Side-chain changes in a nanobody against a DUF2849 protein

The target is a DUF2849 domain-containing protein from Hyphomicrobiales.

Target sequence: MKRDAKAAIPQVLTANDLHSGLVVFRTPAGEWSTHINAAEVVDTPEAAAVLTEAGAEDERRNLVVGAYLVNVKREEDAIVPLVLREAIRAAGGPTAGTSVALAHAPSVS

Starting nanobody, numbered sequentially along the chain: QLQLVESGGGLVQAGGSMRLSCAASRNVPFIYEGWHRQAPGKQRELVAKIIIDEISYADSVKGRFTISRDNTKNTVYLQMNSLKVEDTAVYYCAAVSDDTKRLYWGQGTQVTVSS

All structures and binding effects here are computed rather than measured, so they may be mistaken.

Trial 1 changes the binder's isoleucine 31 to leucine, in CDR1, and predicted affinity decreases. Ile31 rests against the ring of target Tyr68, whereas the leucine variant cannot be placed reliably on the target. The two side chains match in size and are both nonpolar, so the difference may lie in their branching.

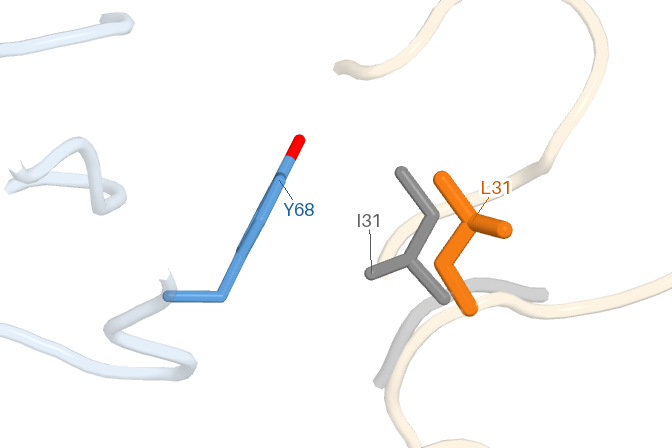
Isoleucine 31 to leucine, overlaid on the earlier pose near target Tyr68, with the old side chain gray, the new one orange and the target blue. Only one of the repeated predictions is pictured each time, with dashes for its possible hydrogen bonds; the discussion ignores those that don't recur across predictions.

Trial 2 changes leucine 103 to threonine, in the binder's CDR3, and is predicted to be strongly deleterious. Leu103 packs against target Asn16, Gly21 and Val65, and its backbone hydrogen-bonds to that of Gly21. The variant's pose is uncertain, but threonine is shorter and more polar and probably fills this space poorly.

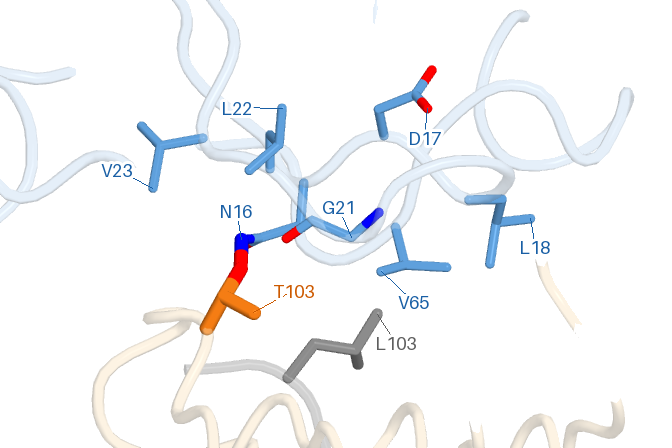
Leucine 103 to threonine, with target Asn16, Gly21 and Val65.

In trial 3, valine 96 to arginine in CDR3, computed binding goes down sharply. The binder's small Val96 sits against target Asn16, in a strand. No dependable pose emerges with arginine, whose long, charged side chain may not fit there.

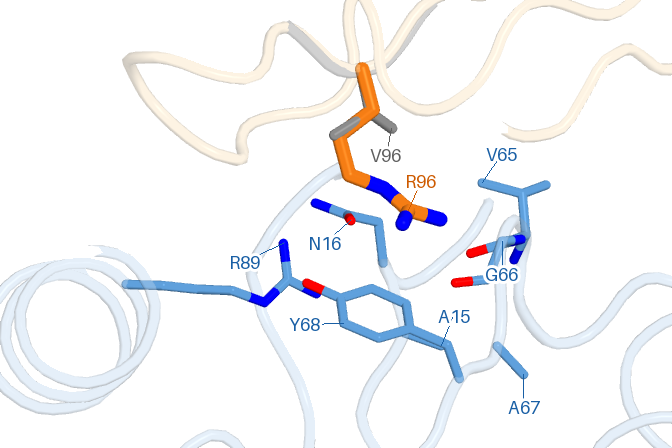
Valine 96 to arginine, overlaid on the earlier pose near target Asn16, Tyr68 and Arg89.

Trial 4 takes leucine 103 to aspartate, with a strongly negative predicted effect. The new contacts are unclear. Burying a carboxylate where leucine meets target Gly21 and Val65 would probably cost it its surrounding water with little in return.

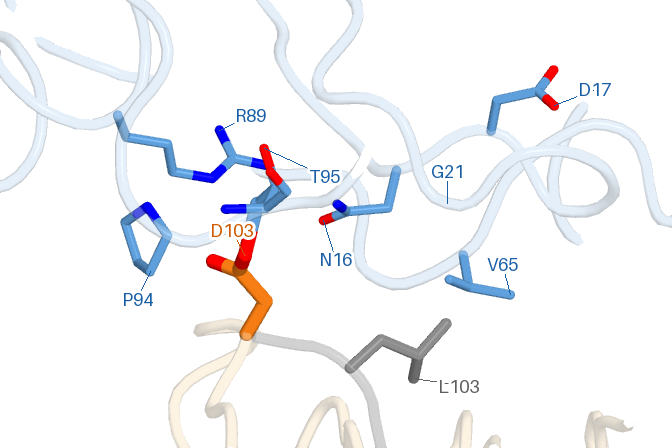
Leucine 103 to aspartate, with target Asn16, Gly21, Val65 and Arg89.

Trial 5, tyrosine 32 to aspartate in CDR1, is predicted to diminish binding greatly. The binder's Tyr32 lies on target loop residues Val65 and Gly66, where glycine's lack of a side chain lets a ring approach the backbone. Aspartate presumably cannot cover this patch, though its placement is unresolved.

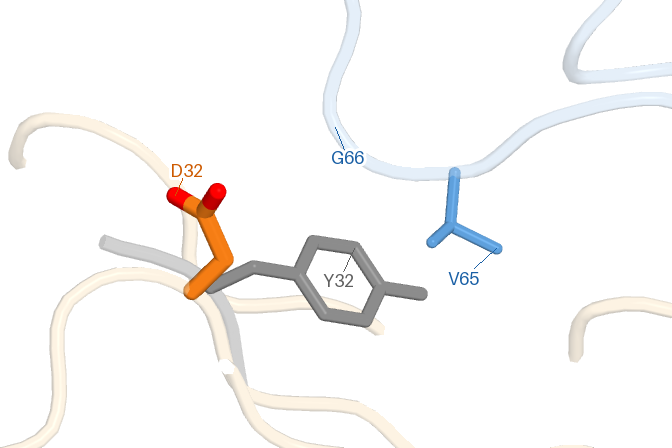
Tyrosine 32 to aspartate, overlaid on the earlier pose beside target Val65 and Gly66.

Trial 6 changes tyrosine 32 to tryptophan, and computed binding goes down. The pose is too doubtful to show whether the larger ring still meets target Val65 and Gly66. The loss is smaller than with aspartate, suggesting that another aromatic ring is a partial substitute.

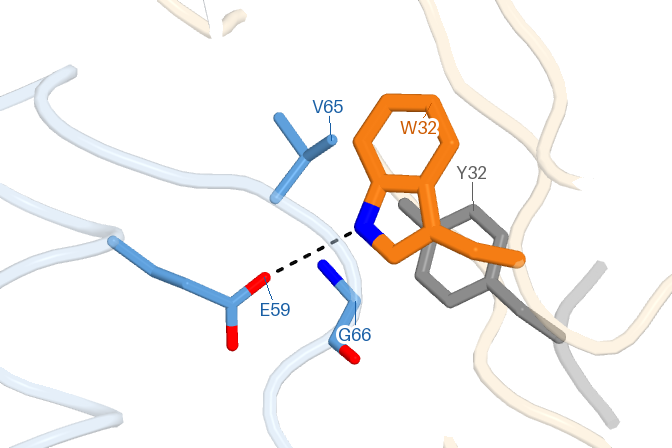
Tyrosine 32 to tryptophan, with target Glu59, Val65 and Gly66.

With leucine 103 to glutamate in trial 7, predicted affinity decreases steeply. No trustworthy arrangement replaces leucine's packing on target Asn16, Gly21 and Val65. Glutamate reaches farther than aspartate but likely pays a similar price for its charge.

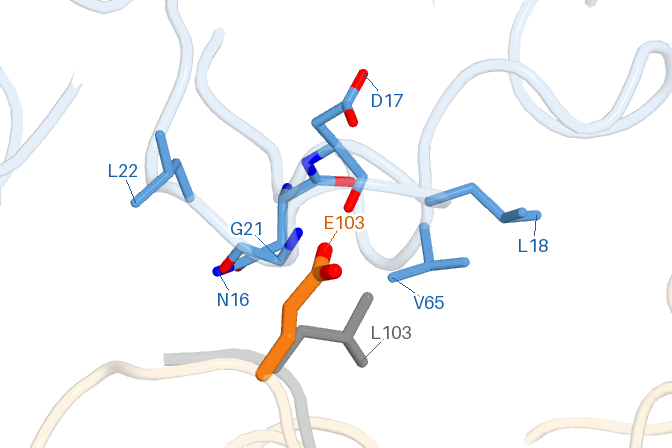
Leucine 103 to glutamate, overlaid on the earlier pose among target Asn16, Gly21 and Val65.

Trial 8 changes lysine 49 to threonine, in CDR2, and the predicted effect is negative. The binder's Lys49 forms a salt bridge with Glu59, on a target helix. The variant's pose is unsettled, but a short, neutral threonine cannot make that charge pair, which plausibly explains the loss.

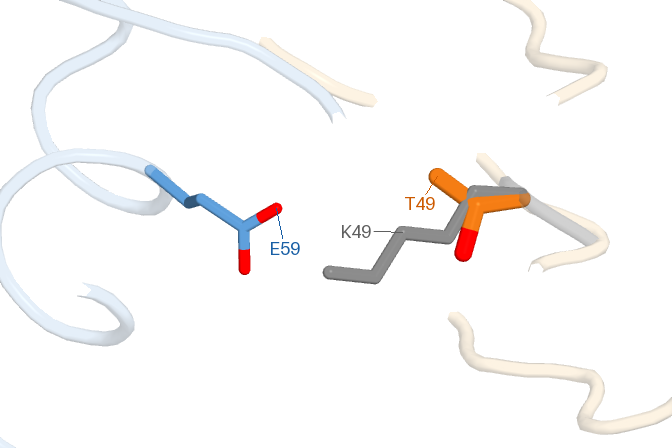
Lysine 49 to threonine, overlaid on the earlier pose near target Glu59.

Trial 9, isoleucine 31 to proline, is predicted to be neutral, and the starting design remains the running best. Pro31 gives up the packing on target Tyr68 and finds no consistent partner. That contact therefore seems dispensable, and losing it would not alone explain the leucine result in trial 1.

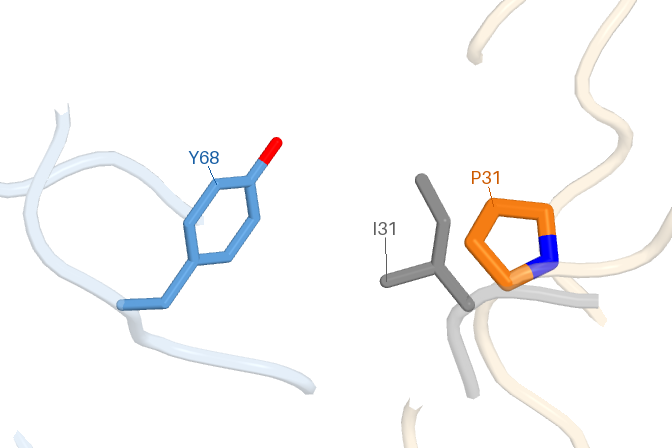
Isoleucine 31 to proline, with target Tyr68.

Trial 10 changes leucine 103 to tryptophan, and computed binding falls a long way. The variant has no well-defined position on the target. Tryptophan is hydrophobic but may be too bulky for the space by target Asn16, Gly21 and Val65.

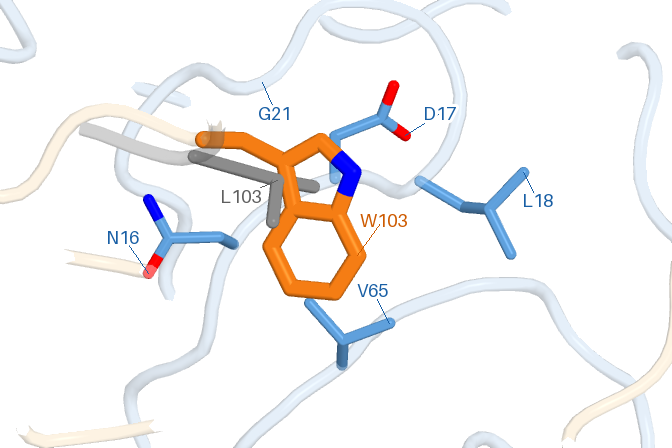
Leucine 103 to tryptophan, overlaid on the earlier pose among target Asn16, Leu18, Gly21 and Val65.

In trial 11, leucine 103 to valine is predicted to be highly deleterious. Its contacts cannot be read with confidence. Valine is nonpolar but shorter and branched next to the backbone, so the site around target Gly21 and Val65 appears to need leucine's reach and shape as well as its chemistry.

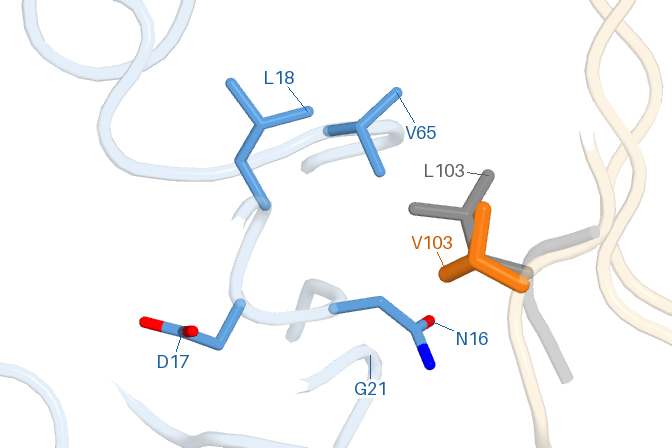
Leucine 103 to valine, with target Asn16, Leu18, Gly21 and Val65.

Trial 12 takes aspartate 98 to proline, in CDR3, and is predicted to diminish binding. The binder's Asp98 lies against Arg85, on a target helix, and forms a salt bridge with it. Proline removes the charge and restricts the backbone; either could matter, and the pose is too uncertain to tell which.

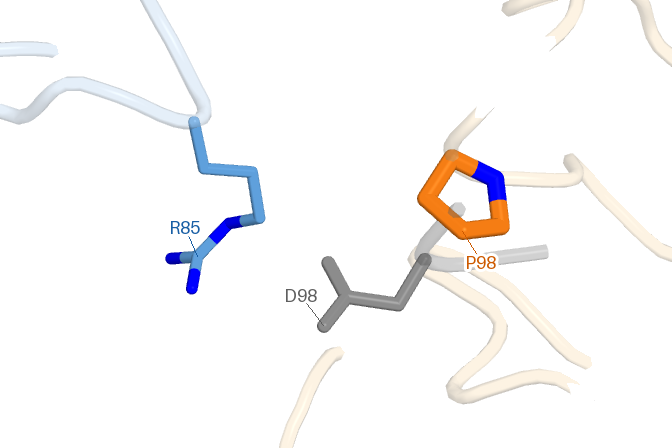
Aspartate 98 to proline, with target Arg85.

Trial 13 changes isoleucine 52 to leucine, in CDR2, and predicted affinity increases. The binder's Ile52 has no lasting contact with the target, whereas Leu52 packs against target Tyr68. Moving the branch one carbon outward probably brings nonpolar surface within reach of the ring. This variant replaces the starting design as the running best.

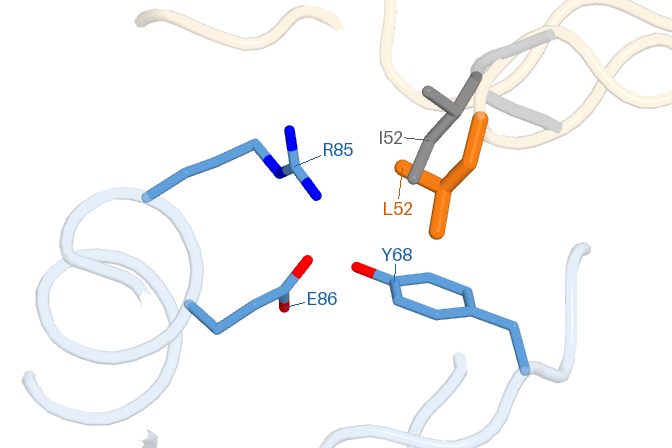
Isoleucine 52 to leucine, with the old binder overlaid on the new pose near target Tyr68, Arg85 and Glu86.

Trial 14 takes the neighboring isoleucine 51 to leucine and is predicted to boost binding. In the running best, Ile51 touches target Gly66 and Tyr68, and Leu51 touches the same pair. The contacts do not explain the gain, though a closer fit is possible. The running best now carries both Leu51 and Leu52.

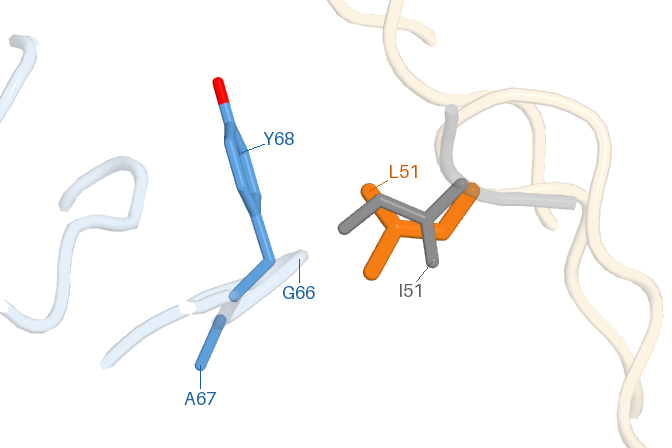
Isoleucine 51 to leucine, with target Gly66, Ala67 and Tyr68.

Trial 15 changes lysine 101 to arginine, in CDR3, and the predicted effect is negative. The binder's Lys101 makes a backbone hydrogen bond to target Asn16 and leans on target Ile88 and Arg89. With arginine the pose shifts and the Ile88 contact disappears. Arg101 keeps the other two contacts, adds hydrogen bonds to target Tyr68 and Arg89, and forms a salt bridge with target Glu86, while binder Asp98 regains its bridge to target Arg85.

However, Arg101 also brings its positive charge close to target Arg85 and Arg89. That repulsion, along with the altered packing, may outweigh the added bonds. Lysine stays.

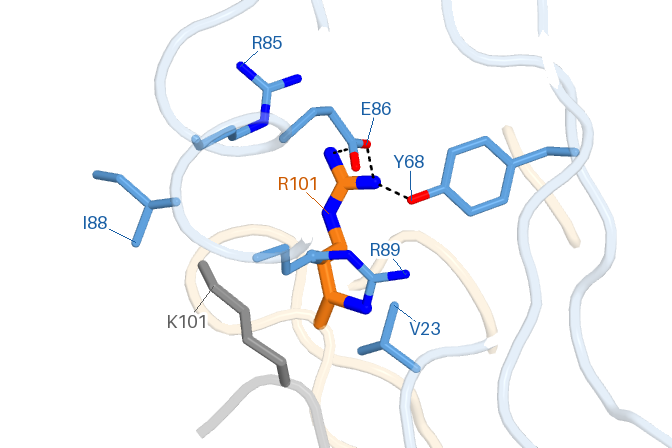
Lysine 101 to arginine, with target Tyr68, Arg85, Glu86, Ile88 and Arg89.

Trial 16 changes tyrosine 32 to tryptophan, now alongside Leu51 and Leu52, and computed binding goes down. Trp32 covers target Val65 and Gly66 as tyrosine does. Elsewhere, binder Leu46 gains a contact with target Glu59, but binder Lys101 loses its packing on target Ile88, and binder Leu103 its packing on target Asn16. The larger ring seems to be accommodated at the expense of CDR3, and tyrosine is retained.

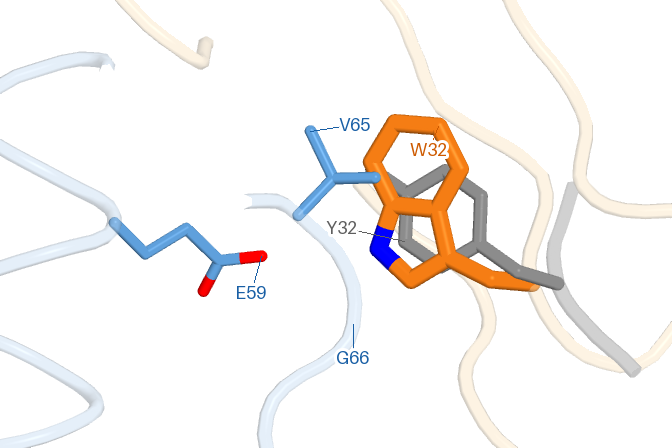
Tyrosine 32 to tryptophan, beside target Glu59, Val65 and Gly66.

Trial 17 changes isoleucine 31 to proline on the same running best, and computed binding goes up. As in trial 9, Ile31 touches target Tyr68 and Pro31 has no stable partner, so these contacts do not account for the gain. Perhaps a stiffer CDR1 helps once binder Leu51 and Leu52 cover Tyr68. The change is kept, and it shows that a predicted effect can depend on the rest of the sequence.

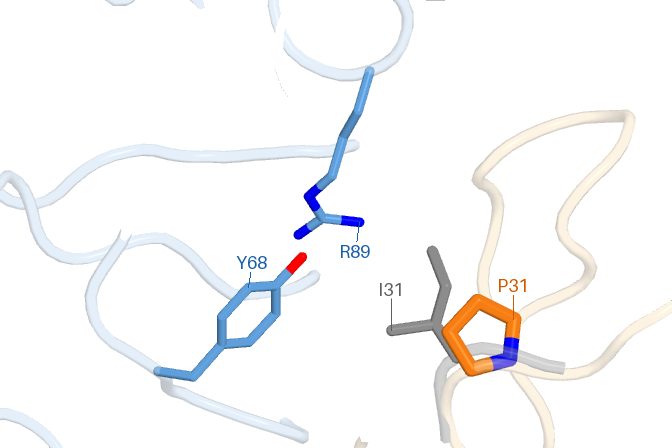
Isoleucine 31 to proline, with target Tyr68 and Arg89.

The overall best design carries Pro31, Leu51 and Leu52. Its predicted binding is far better than that of the start, and its interface is modelled with confidence.

Final sequence: QLQLVESGGGLVQAGGSMRLSCAASRNVPFPYEGWHRQAPGKQRELVAKILLDEISYADSVKGRFTISRDNTKNTVYLQMNSLKVEDTAVYYCAAVSDDTKRLYWGQGTQVTVSS

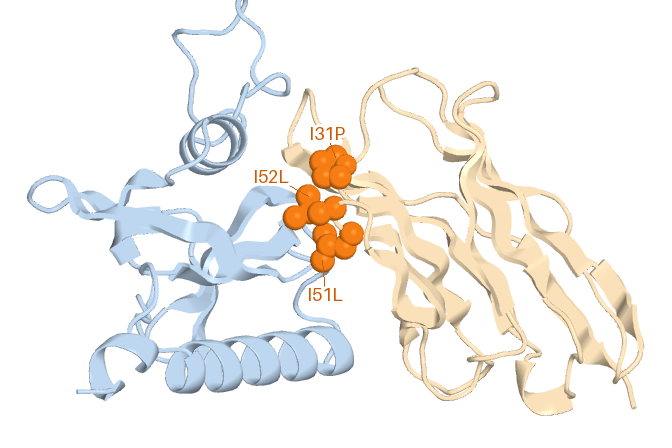
The whole final complex, with the target pale blue, the binder pale orange and the side chains that differ from the start as orange spheres.

For this target, the predictions favor closely fitted nonpolar packing supported by charge pairs. The binder's Leu103 appears central, lying against target Asn16, Leu18, Gly21 and Val65 with a backbone hydrogen bond to Gly21. The binder also does best with a small Val96 against target Asn16, tyrosine at 32 over target Val65 and Gly66, and leucines at 51 and 52 against target Tyr68. With those leucines present, proline is preferred at 31.

Among the binder's charged residues, the predictions favor Lys49 opposite target Glu59, Asp98 opposite target Arg85, and Lys101 along target Ile88 and Arg89. Binder Arg44, Arg102 and Trp105 add modelled hydrogen bonds to target Asn62, Ser20 and Leu18, respectively, though no trial tests them. The changes to avoid above all are shorter, polar, acidic or much bulkier residues at 103, arginine at 96 and aspartate at 32. Leucine at 31, tryptophan at 32, threonine at 49, proline at 98 and arginine at 101 carry smaller but clear predicted costs.